# Side-chain swaps in a minibinder for an HNH endonuclease domain

A tryptophan on a helix, with a histidine and an aspartate nearby, is the landmark of this site on an HNH endonuclease domain-containing protein from Eubacteriales. A 63-residue minibinder meets the target with two helices and a trailing loop.

Target sequence: MATKYWKEIIENSKLTDIYTGEGFNNSNYEKLGNVSIDHFMPWSFIGHDKLWNLVPTFKNVNSSKSDNLPSLEKYFESFKEMQFKGVDFMRKRKNGTKYLEDYLDVNKELDLKGICSINGVINRERFYRDIDNTIKPIYQIAYNQGYGEWEYRNRGLEYKEIIREEMPIYK

Starting binder: VEPTPEQRELRAERRQEYREHKARRRAERRAAGEPTSEEEERKRRAAIAAGDENFISIDPDAF

The two are predicted to dock like this:
């Protein structure tokens, strides 16, 4: 269950939303909405709810993203870190092997029993490379099918940057 | 790049499939007795009123 998965991770970790950089706390829930589960690659393209494509964000941020493609330049490193933090936490929990079955899509040779054991380890560099090889090709396919790119717009910050930049963009 | 009319139509169809998918998941959660979005929001508001800053509520209908 994706909701139970991410709720447990957030409750036991200090995480920030990959799109806004804001922490998951009551002040931000009032501004940005409750925690929502985002499909990094939109469901309208990917067609499933597997955990390797899911991250927490805020409801209002998720609504703004809609079914667009998040900018890889801006968000992909944070996405991979969030995914690694989630797996690294959950492998140490009861039923870790059950939750982490989804990640066999990312690495078919992933030793679920081994990484979830008491002395188990997970290789960060291998995990990042596996995510790269999974997301980058399908991102290109979605882009070629006409999916638009999206960036979160912090209206206050963008307004200040536009005013202060020497030659703001053409819009 | 601007999507073609065919790409827009396919995407609209895929969006409808997603709405139907979410509706099926909501129905399954209801049949299993799992909390609704309204129940989770009530729990969040109660936790805020009680000063519990560690309470996390995820909208079950949000994906």
């Amino acid at each position: 269950m994706a909701t139970k998965y991410w709720k447990e991770i957030i409750e036991n970790s200090k995480l920030t939303d990959i799109y806004t950089g804001e922490g998951f706390n009551n002040s931000n829930y009032e501004k940005l909405g409750n925690v929502s589960i985002d499909h990094f690659m939109p469901w309208s393209f990917i067609g499933h709810d597997k955990l390797w494509n899911l991250v927490p964000t805020f409801k209002n941020v998720n609504s703004s993203k809609s079914d667009n493609l998040p900018s890889l330049e801006k968000y992909f490193e944070s996405f991979k870190e969030m995914q690694f933090k989630g797996v690294d936490f959950m492998r140490k929990r009861k039923n870790g092997t059950k939750y982490l079955e989804d990640y066999l899509d990312v690495n078919k040779e992933l030793d679920l029993k081994g990484i979830c054991s008491i002395n188990g380890v997970i290789n960060r560099e291998r995990f990042y490379r596996d995510i790269d090889n999974t997301i980058k090709p399908i991102y290109q396919i979605a882009y070629n099918q006409g999916y638009g790119e999206w960036e979160y717009r912090n209206r206050g910050l963008e307004y200040k940057e536009i005013i202060r930049e020497e030659m703001p963009i053409y819009k | 790049v601007e999507p073609t009319p065919e790409q827009r139509e396919l995407r609209a169809e895929r969006r409808q499939e997603y709405r139907e998918h979410k509706a099926r998941r909501r129905a399954e959660r209801r049949a299993a007795g799992e909390p609704t979005s309204e129940e989770e929001e009530r729990k969040r508001r109660a936790a805020i009123a009680a000063g519990d800053e560690n309470f996390i509520s995820i909208d079950p209908d949000a994906f």

Every structure and outcome here is a computed prediction, and none comes from an assay. Each trial swaps binder residues in the incumbent, the best design so far, and is judged against it.

## R11H/E17I/H21Y

Binder R11 forms a salt bridge with target D67, hydrogen-bonds to its backbone and to N68, and rests on Y147. Binder E17 and H21 touch target W43, and H21 also hydrogen-bonds to target D49. Should these swaps go into affinity maturation?

No; they are predicted to undermine binding severely, and the starting design stays. The variant cannot be placed reliably on the target. Histidine probably cannot replace arginine's reach and charge, but any of the swaps could be responsible.

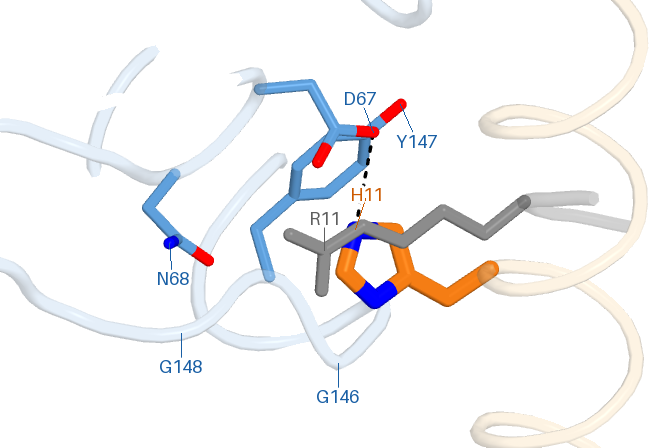
R11H beside target D67, N68 and Y147, with the old side chain gray, the new one orange and target residues blue. The close-ups each come from a single predicted structure, whose polar contacts are dashed; the discussion ignores those that don't recur across predictions.

## I58V

In the binder's loop, I58 nestles among target T3, W6, K7, V35 and I37. Will valine let the binder engage more strongly?

No, about as strongly in the model, so the incumbent stays. V58 loses target W6 but keeps the other neighbours, and binder E41 loses its hydrogen bond to target N34. The remaining nonpolar contacts seem sufficient.

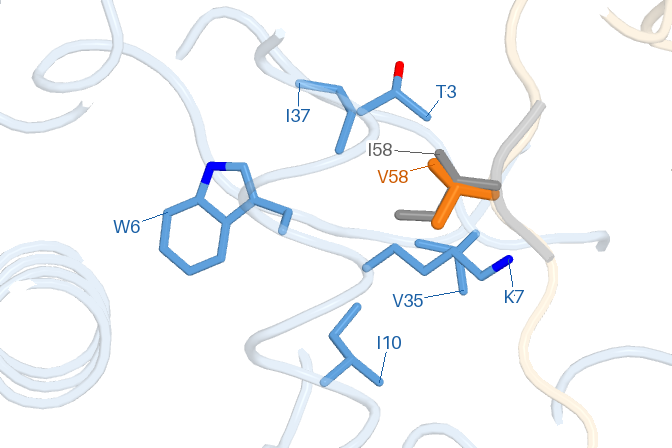
I58V among target T3, W6, K7, V35 and I37.

## I58L

Leucine rearranges the branching of the same isoleucine, which reaches target W6 and I37. Is it tolerated without loss of affinity?

Yes, with predicted affinity about unchanged, though it is not adopted. L58 touches only target T3, K7 and V35, while binder S57 gains a hydrogen bond to target N34. This pocket appears to accept several aliphatic shapes.

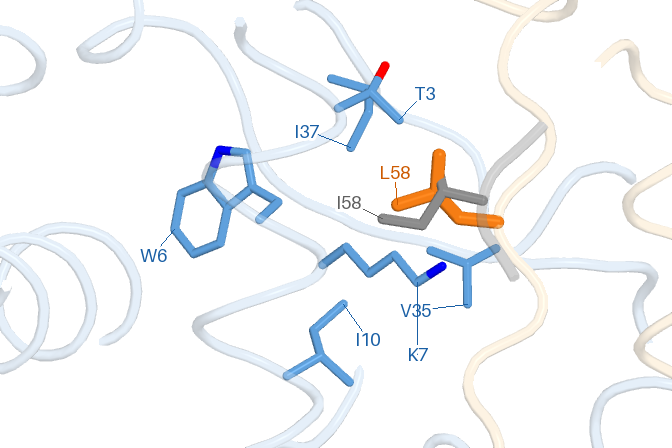
I58L among target T3, W6, K7, V35 and I37.

## R44F/I58V

R44, on the binder's second helix, touches and hydrogen-bonds to target N34, while I58 fills its pocket. Gain, loss or no change from this pair?

No real change is predicted, and the incumbent stands. F44 lies against target Y29, G33 and N34, and V58 again misses target W6. The ring's broader contact may offset the lost hydrogen bonding.

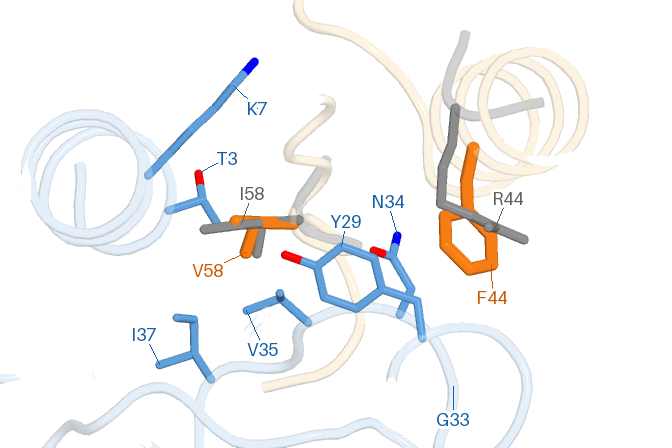
R44F and I58V with target T3, K7, Y29, G33, N34, V35 and I37.

## I56V

Binder loop residue I56 leans on target I10 and E11. Is the valine variant expected to keep, gain or lose binding?

It is expected to gain, and becomes the incumbent. V56 keeps both neighbours, adds target V35, and makes backbone hydrogen bonds to target K7 and E11. The smaller side chain may let the loop settle closer.

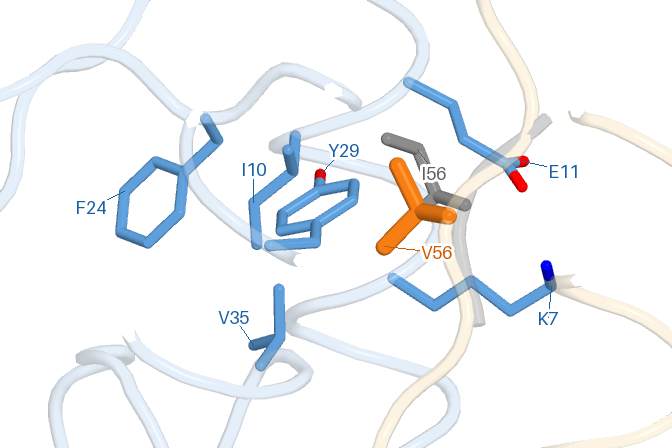
I56V with target K7, I10, E11, Y29 and V35.

## S37A/F55Y

S37, on the binder's second helix, has no lasting target contact, and loop residue F55 only grazes target K7, E11, N26 and Y29. Is this variant predicted to bind more strongly?

Yes, it is, and both swaps carry forward. A37 still has no steady partner, while Y55 rests against target K7 and hydrogen-bonds to it. Binder R44 gains a hydrogen bond to target N26, and binder R45 a salt bridge to target E30. The new hydroxyl may anchor the loop and alanine may steady the helix, but their effects are not separated.

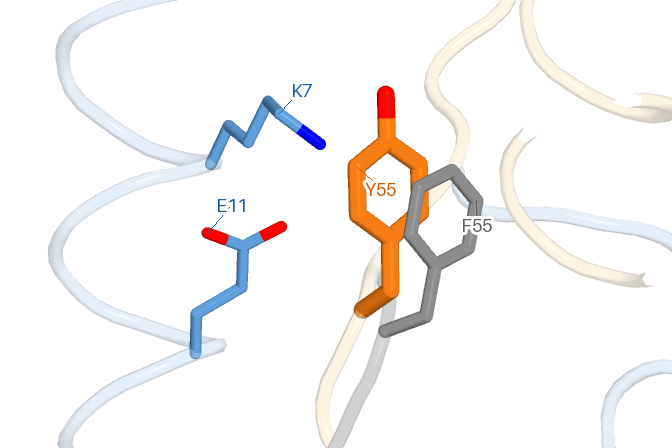
F55Y beside target K7 and E11.

## I48L/S57N/F63I

Binder I48, on the second helix, touches target N26. In the loop, S57 pairs backbones with target V35, and F63 contacts target A2, I37, H39, D49 and L54. Should this trio go into affinity maturation?

It is optional; predicted binding seems unaffected, and the incumbent stays. L48 keeps target N26, N57 adds target N34, and I63 retains only target I37 and H39. Small gains and losses may cancel.

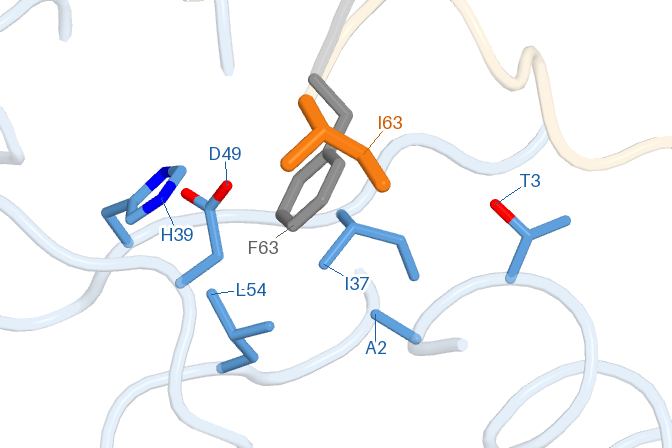
F63I with target A2, I37, H39, D49 and L54.

## Y55K

Binder Y55 touches and hydrogen-bonds to target K7. Will lysine let the binder engage more strongly?

No, modelled binding is about as strong, and Y55 stays. K55 puts a positive charge near target K7, and binder D59 loses its links to target V35 and K59. The contacts do not explain why this costs so little.

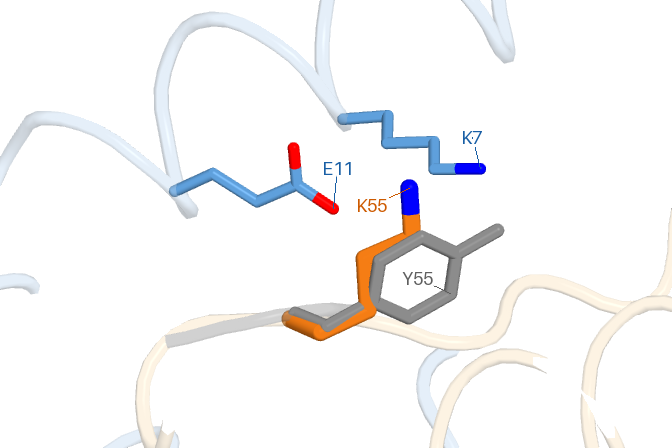
Y55K beside target K7 and E11.

## P3K/I48K/E53F

Near the binder's N-terminus, P3 brushes target G146. Binder I48 touches target N26, to which loop residue E53 makes a backbone hydrogen bond. Are these swaps tolerated without loss of affinity?

No, predicted affinity falls, and they are dropped. K3 contacts target G146, K48 turns to a salt bridge with target E30, and F53 only skims target N25 and N26. Binder R45 loses its own bridge to E30, so the new pairing may merely displace an old one while loosening the hold on N26.

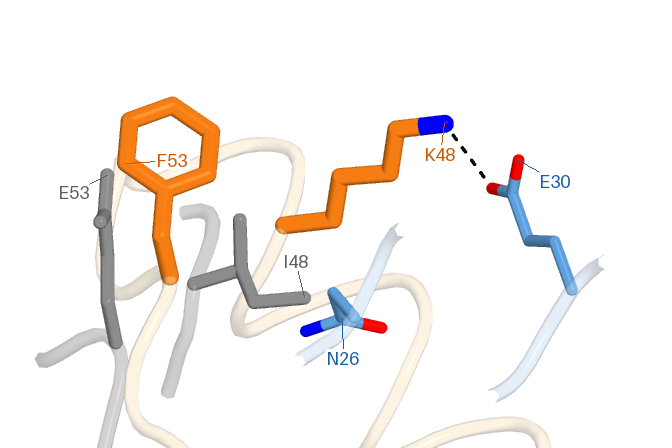
I48K and E53F with target N26 and E30.

## R25K/I48R

R25, on the binder's first helix, forms a salt bridge with target D49, and I48 sits against target N26. Gain, loss or no change?

A loss is predicted, so the incumbent holds. K25 scarcely reaches target D49, and R48 pairs with target E30 as binder R45 lets go. Lysine's shorter reach, competition for E30, or both could be responsible.

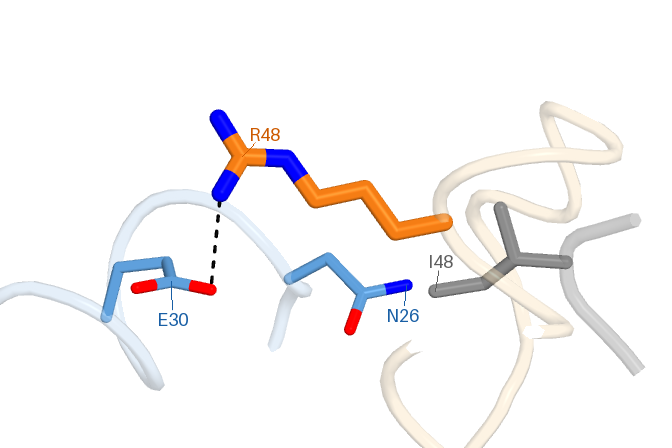
I48R with target N26 and E30.

## Y18E/E41V/R45Y

Binder Y18, on the first helix, lies against target H39 and W43. On the second, E41 hydrogen-bonds to target N34 and R45 pairs with target E30. Is this variant expected to keep, gain or lose binding?

It is expected to lose heavily and is discarded. No dependable bound arrangement emerges. Replacing an aromatic ring with a charge beside target W43 is plausibly costly, though two polar partners disappear at the same time.

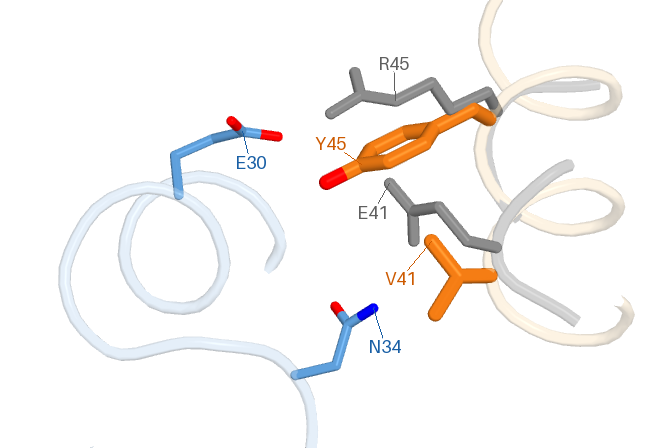
E41V and R45Y laid onto the earlier design's pose, with target E30 and N34.

## R25G/E41S/E53K

Binder R25, E41 and E53 make polar links to target D49, N34 and N26, respectively. Is this variant predicted to bind more strongly?

No, it is predicted to bind more weakly and is set aside. All those links fade, as do binder R44's hydrogen bonds to target N26 and N34. The thinner network probably matters, and glycine may also loosen the first helix.

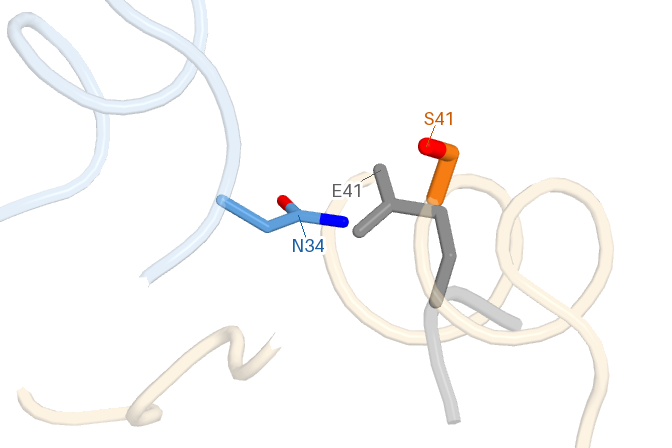
E41S beside target N34.

## E17D

Binder E17 rests against target W43 from the first helix. Should the shorter acid go into affinity maturation?

It is optional; computed binding is much the same, and E17 stays. D17 still touches the tryptophan, suggesting that the extra length is dispensable.

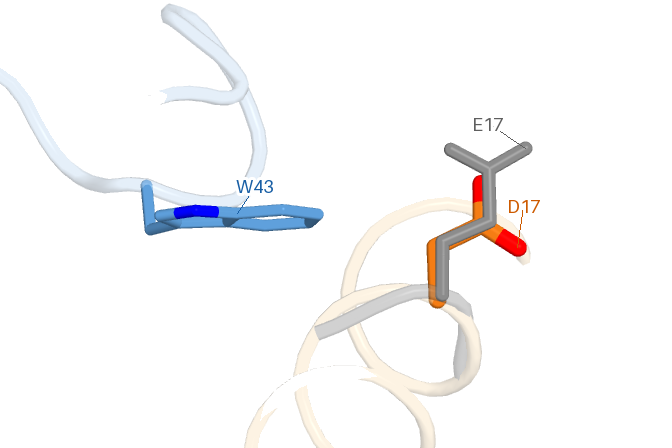
E17D beside target W43.

## H21K/S57N/F63I

Binder H21 touches target W43 and hydrogen-bonds to D49. Binder S57 pairs backbones with target V35, and F63 sits among target A2, I37, H39, D49 and L54. Will these swaps let the binder engage more strongly?

Yes, more strongly by prediction, and all three join the incumbent. K21 keeps target W43 and forms a salt bridge with D49. N57 adds target N34, and I63 gives up only target A2.

Lysine seems well suited here, laying its carbon chain by the ring and its charge by the acid. The same loop swaps were neutral alongside I48L, which points toward H21K without isolating it.

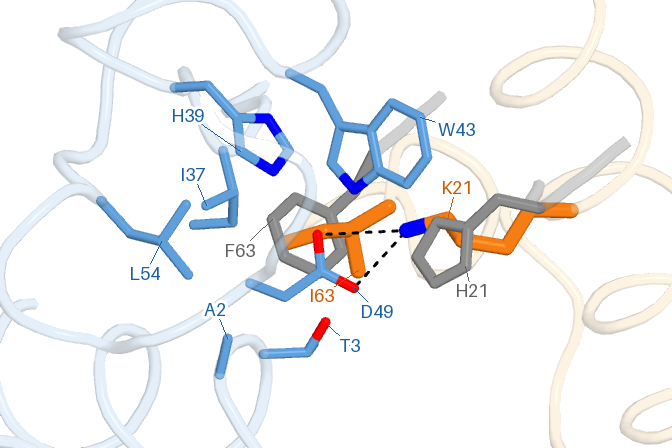
H21K and F63I with target I37, H39, W43, D49 and L54.

## R14F/R44L/I58K

Binder R14, on the first helix, touches target S44. Binder R44 now engages target N26, Y29, E30 and N34, and I58 occupies the pocket by target W6. Are these swaps tolerated without loss of affinity?

No, predicted affinity drops sharply, and the incumbent remains. The model finds no trustworthy fit. Burying lysine where isoleucine, valine and leucine all serve is a likely cost, although the lost arginines may contribute.

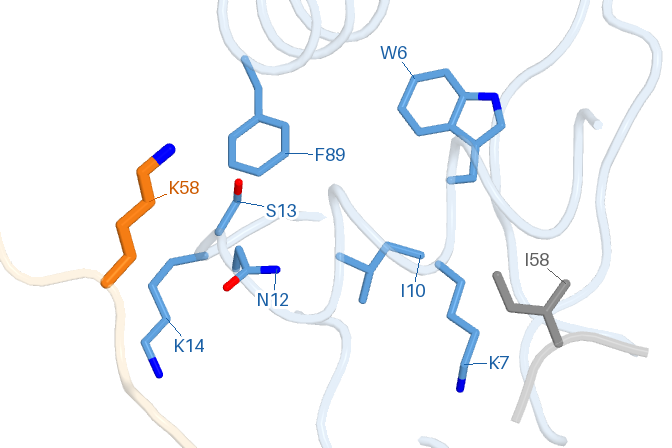
I58K laid onto the earlier design's pose, with target W6, K7, I10 and K14.

## E41K

Binder E41 hydrogen-bonds to target N34 and lies near the like-charged target E30. Gain, loss or no change from reversing its charge?

A large loss is predicted, so E41 stays. K41 finds no steady partner, binder R44 and E53 lose hydrogen bonds to target N26, and binder E40 loses its salt bridge to target K7. The N34 bond vanished harmlessly with I58V, so the likelier cause is wider disruption, perhaps from repulsion by the binder's nearby arginines.

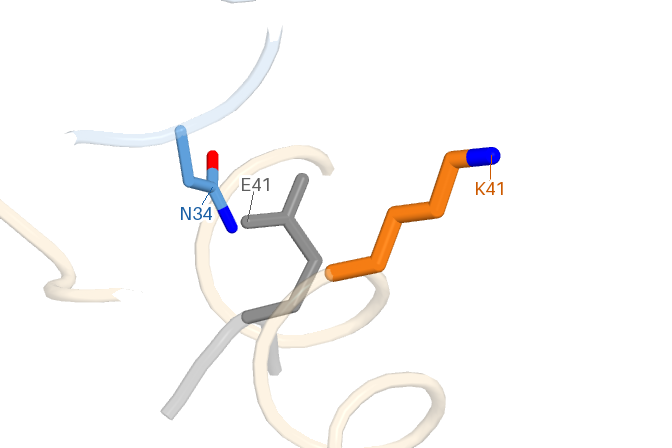
E41K beside target N34.

## V56K

Binder V56 fits among target K7, I10, E11, Y29 and V35, with backbone hydrogen bonds to K7 and E11. Is the lysine variant expected to keep, gain or lose binding?

It is expected to lose a great deal, and V56 stays. K56 touches only target I10 and E11, without the backbone bonds. A long, charged chain probably keeps the loop from seating in a spot that prefers valine even to isoleucine.

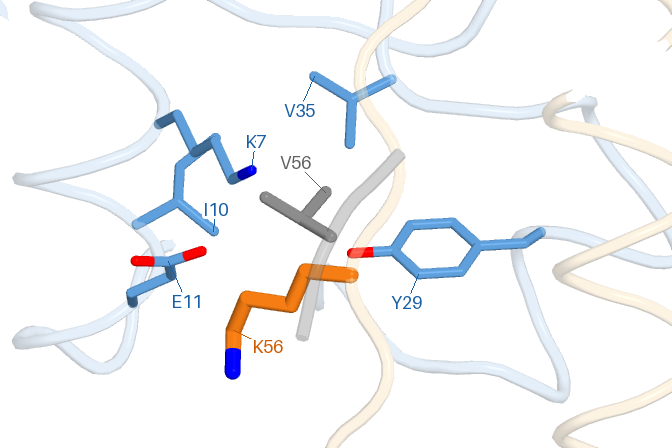
V56K with target K7, I10, E11, Y29 and V35.

## H21K/S37A/F55Y/I56V/S57N/F63I

The best design overall carries these six swaps. It is predicted to bind far better than the start, and its interface is modelled with confidence.

Final binder: VEPTPEQRELRAERRQEYREKKARRRAERRAAGEPTAEEEERKRRAAIAAGDENYVNIDPDAI

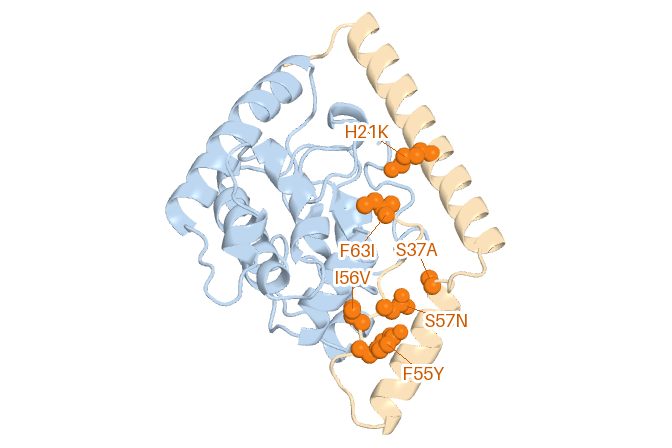
The whole final complex, with the target pale blue, the binder pale orange and side chains that differ from the start as orange spheres.

## What the target wants from a binder

On the binder's first helix, the predictions favor an aromatic Y18 against target H39 and W43, with long positive side chains reaching the target's acids: R11 and R15 for D67, K21 and R25 for D49. This advice rests on contacts and combined swaps. Position 17 accepts either acid.

On the second helix, they favor preserving binder E41, R44 and R45 around target N26, E30 and N34, with an aliphatic residue at 48. Position 44 also appears to accept phenylalanine. Lysine at 41 is strongly disfavored, and both variants with a positive charge at 48 fare worse, although each carries other swaps.

In the loop, they favor compact valine at 56, an aliphatic residue at 58, a hydrophobic one at 63, and backbone pairing with target V35. Position 55 is more forgiving. The predictions argue against lysine in the snug site at 56, and probably at 58 too.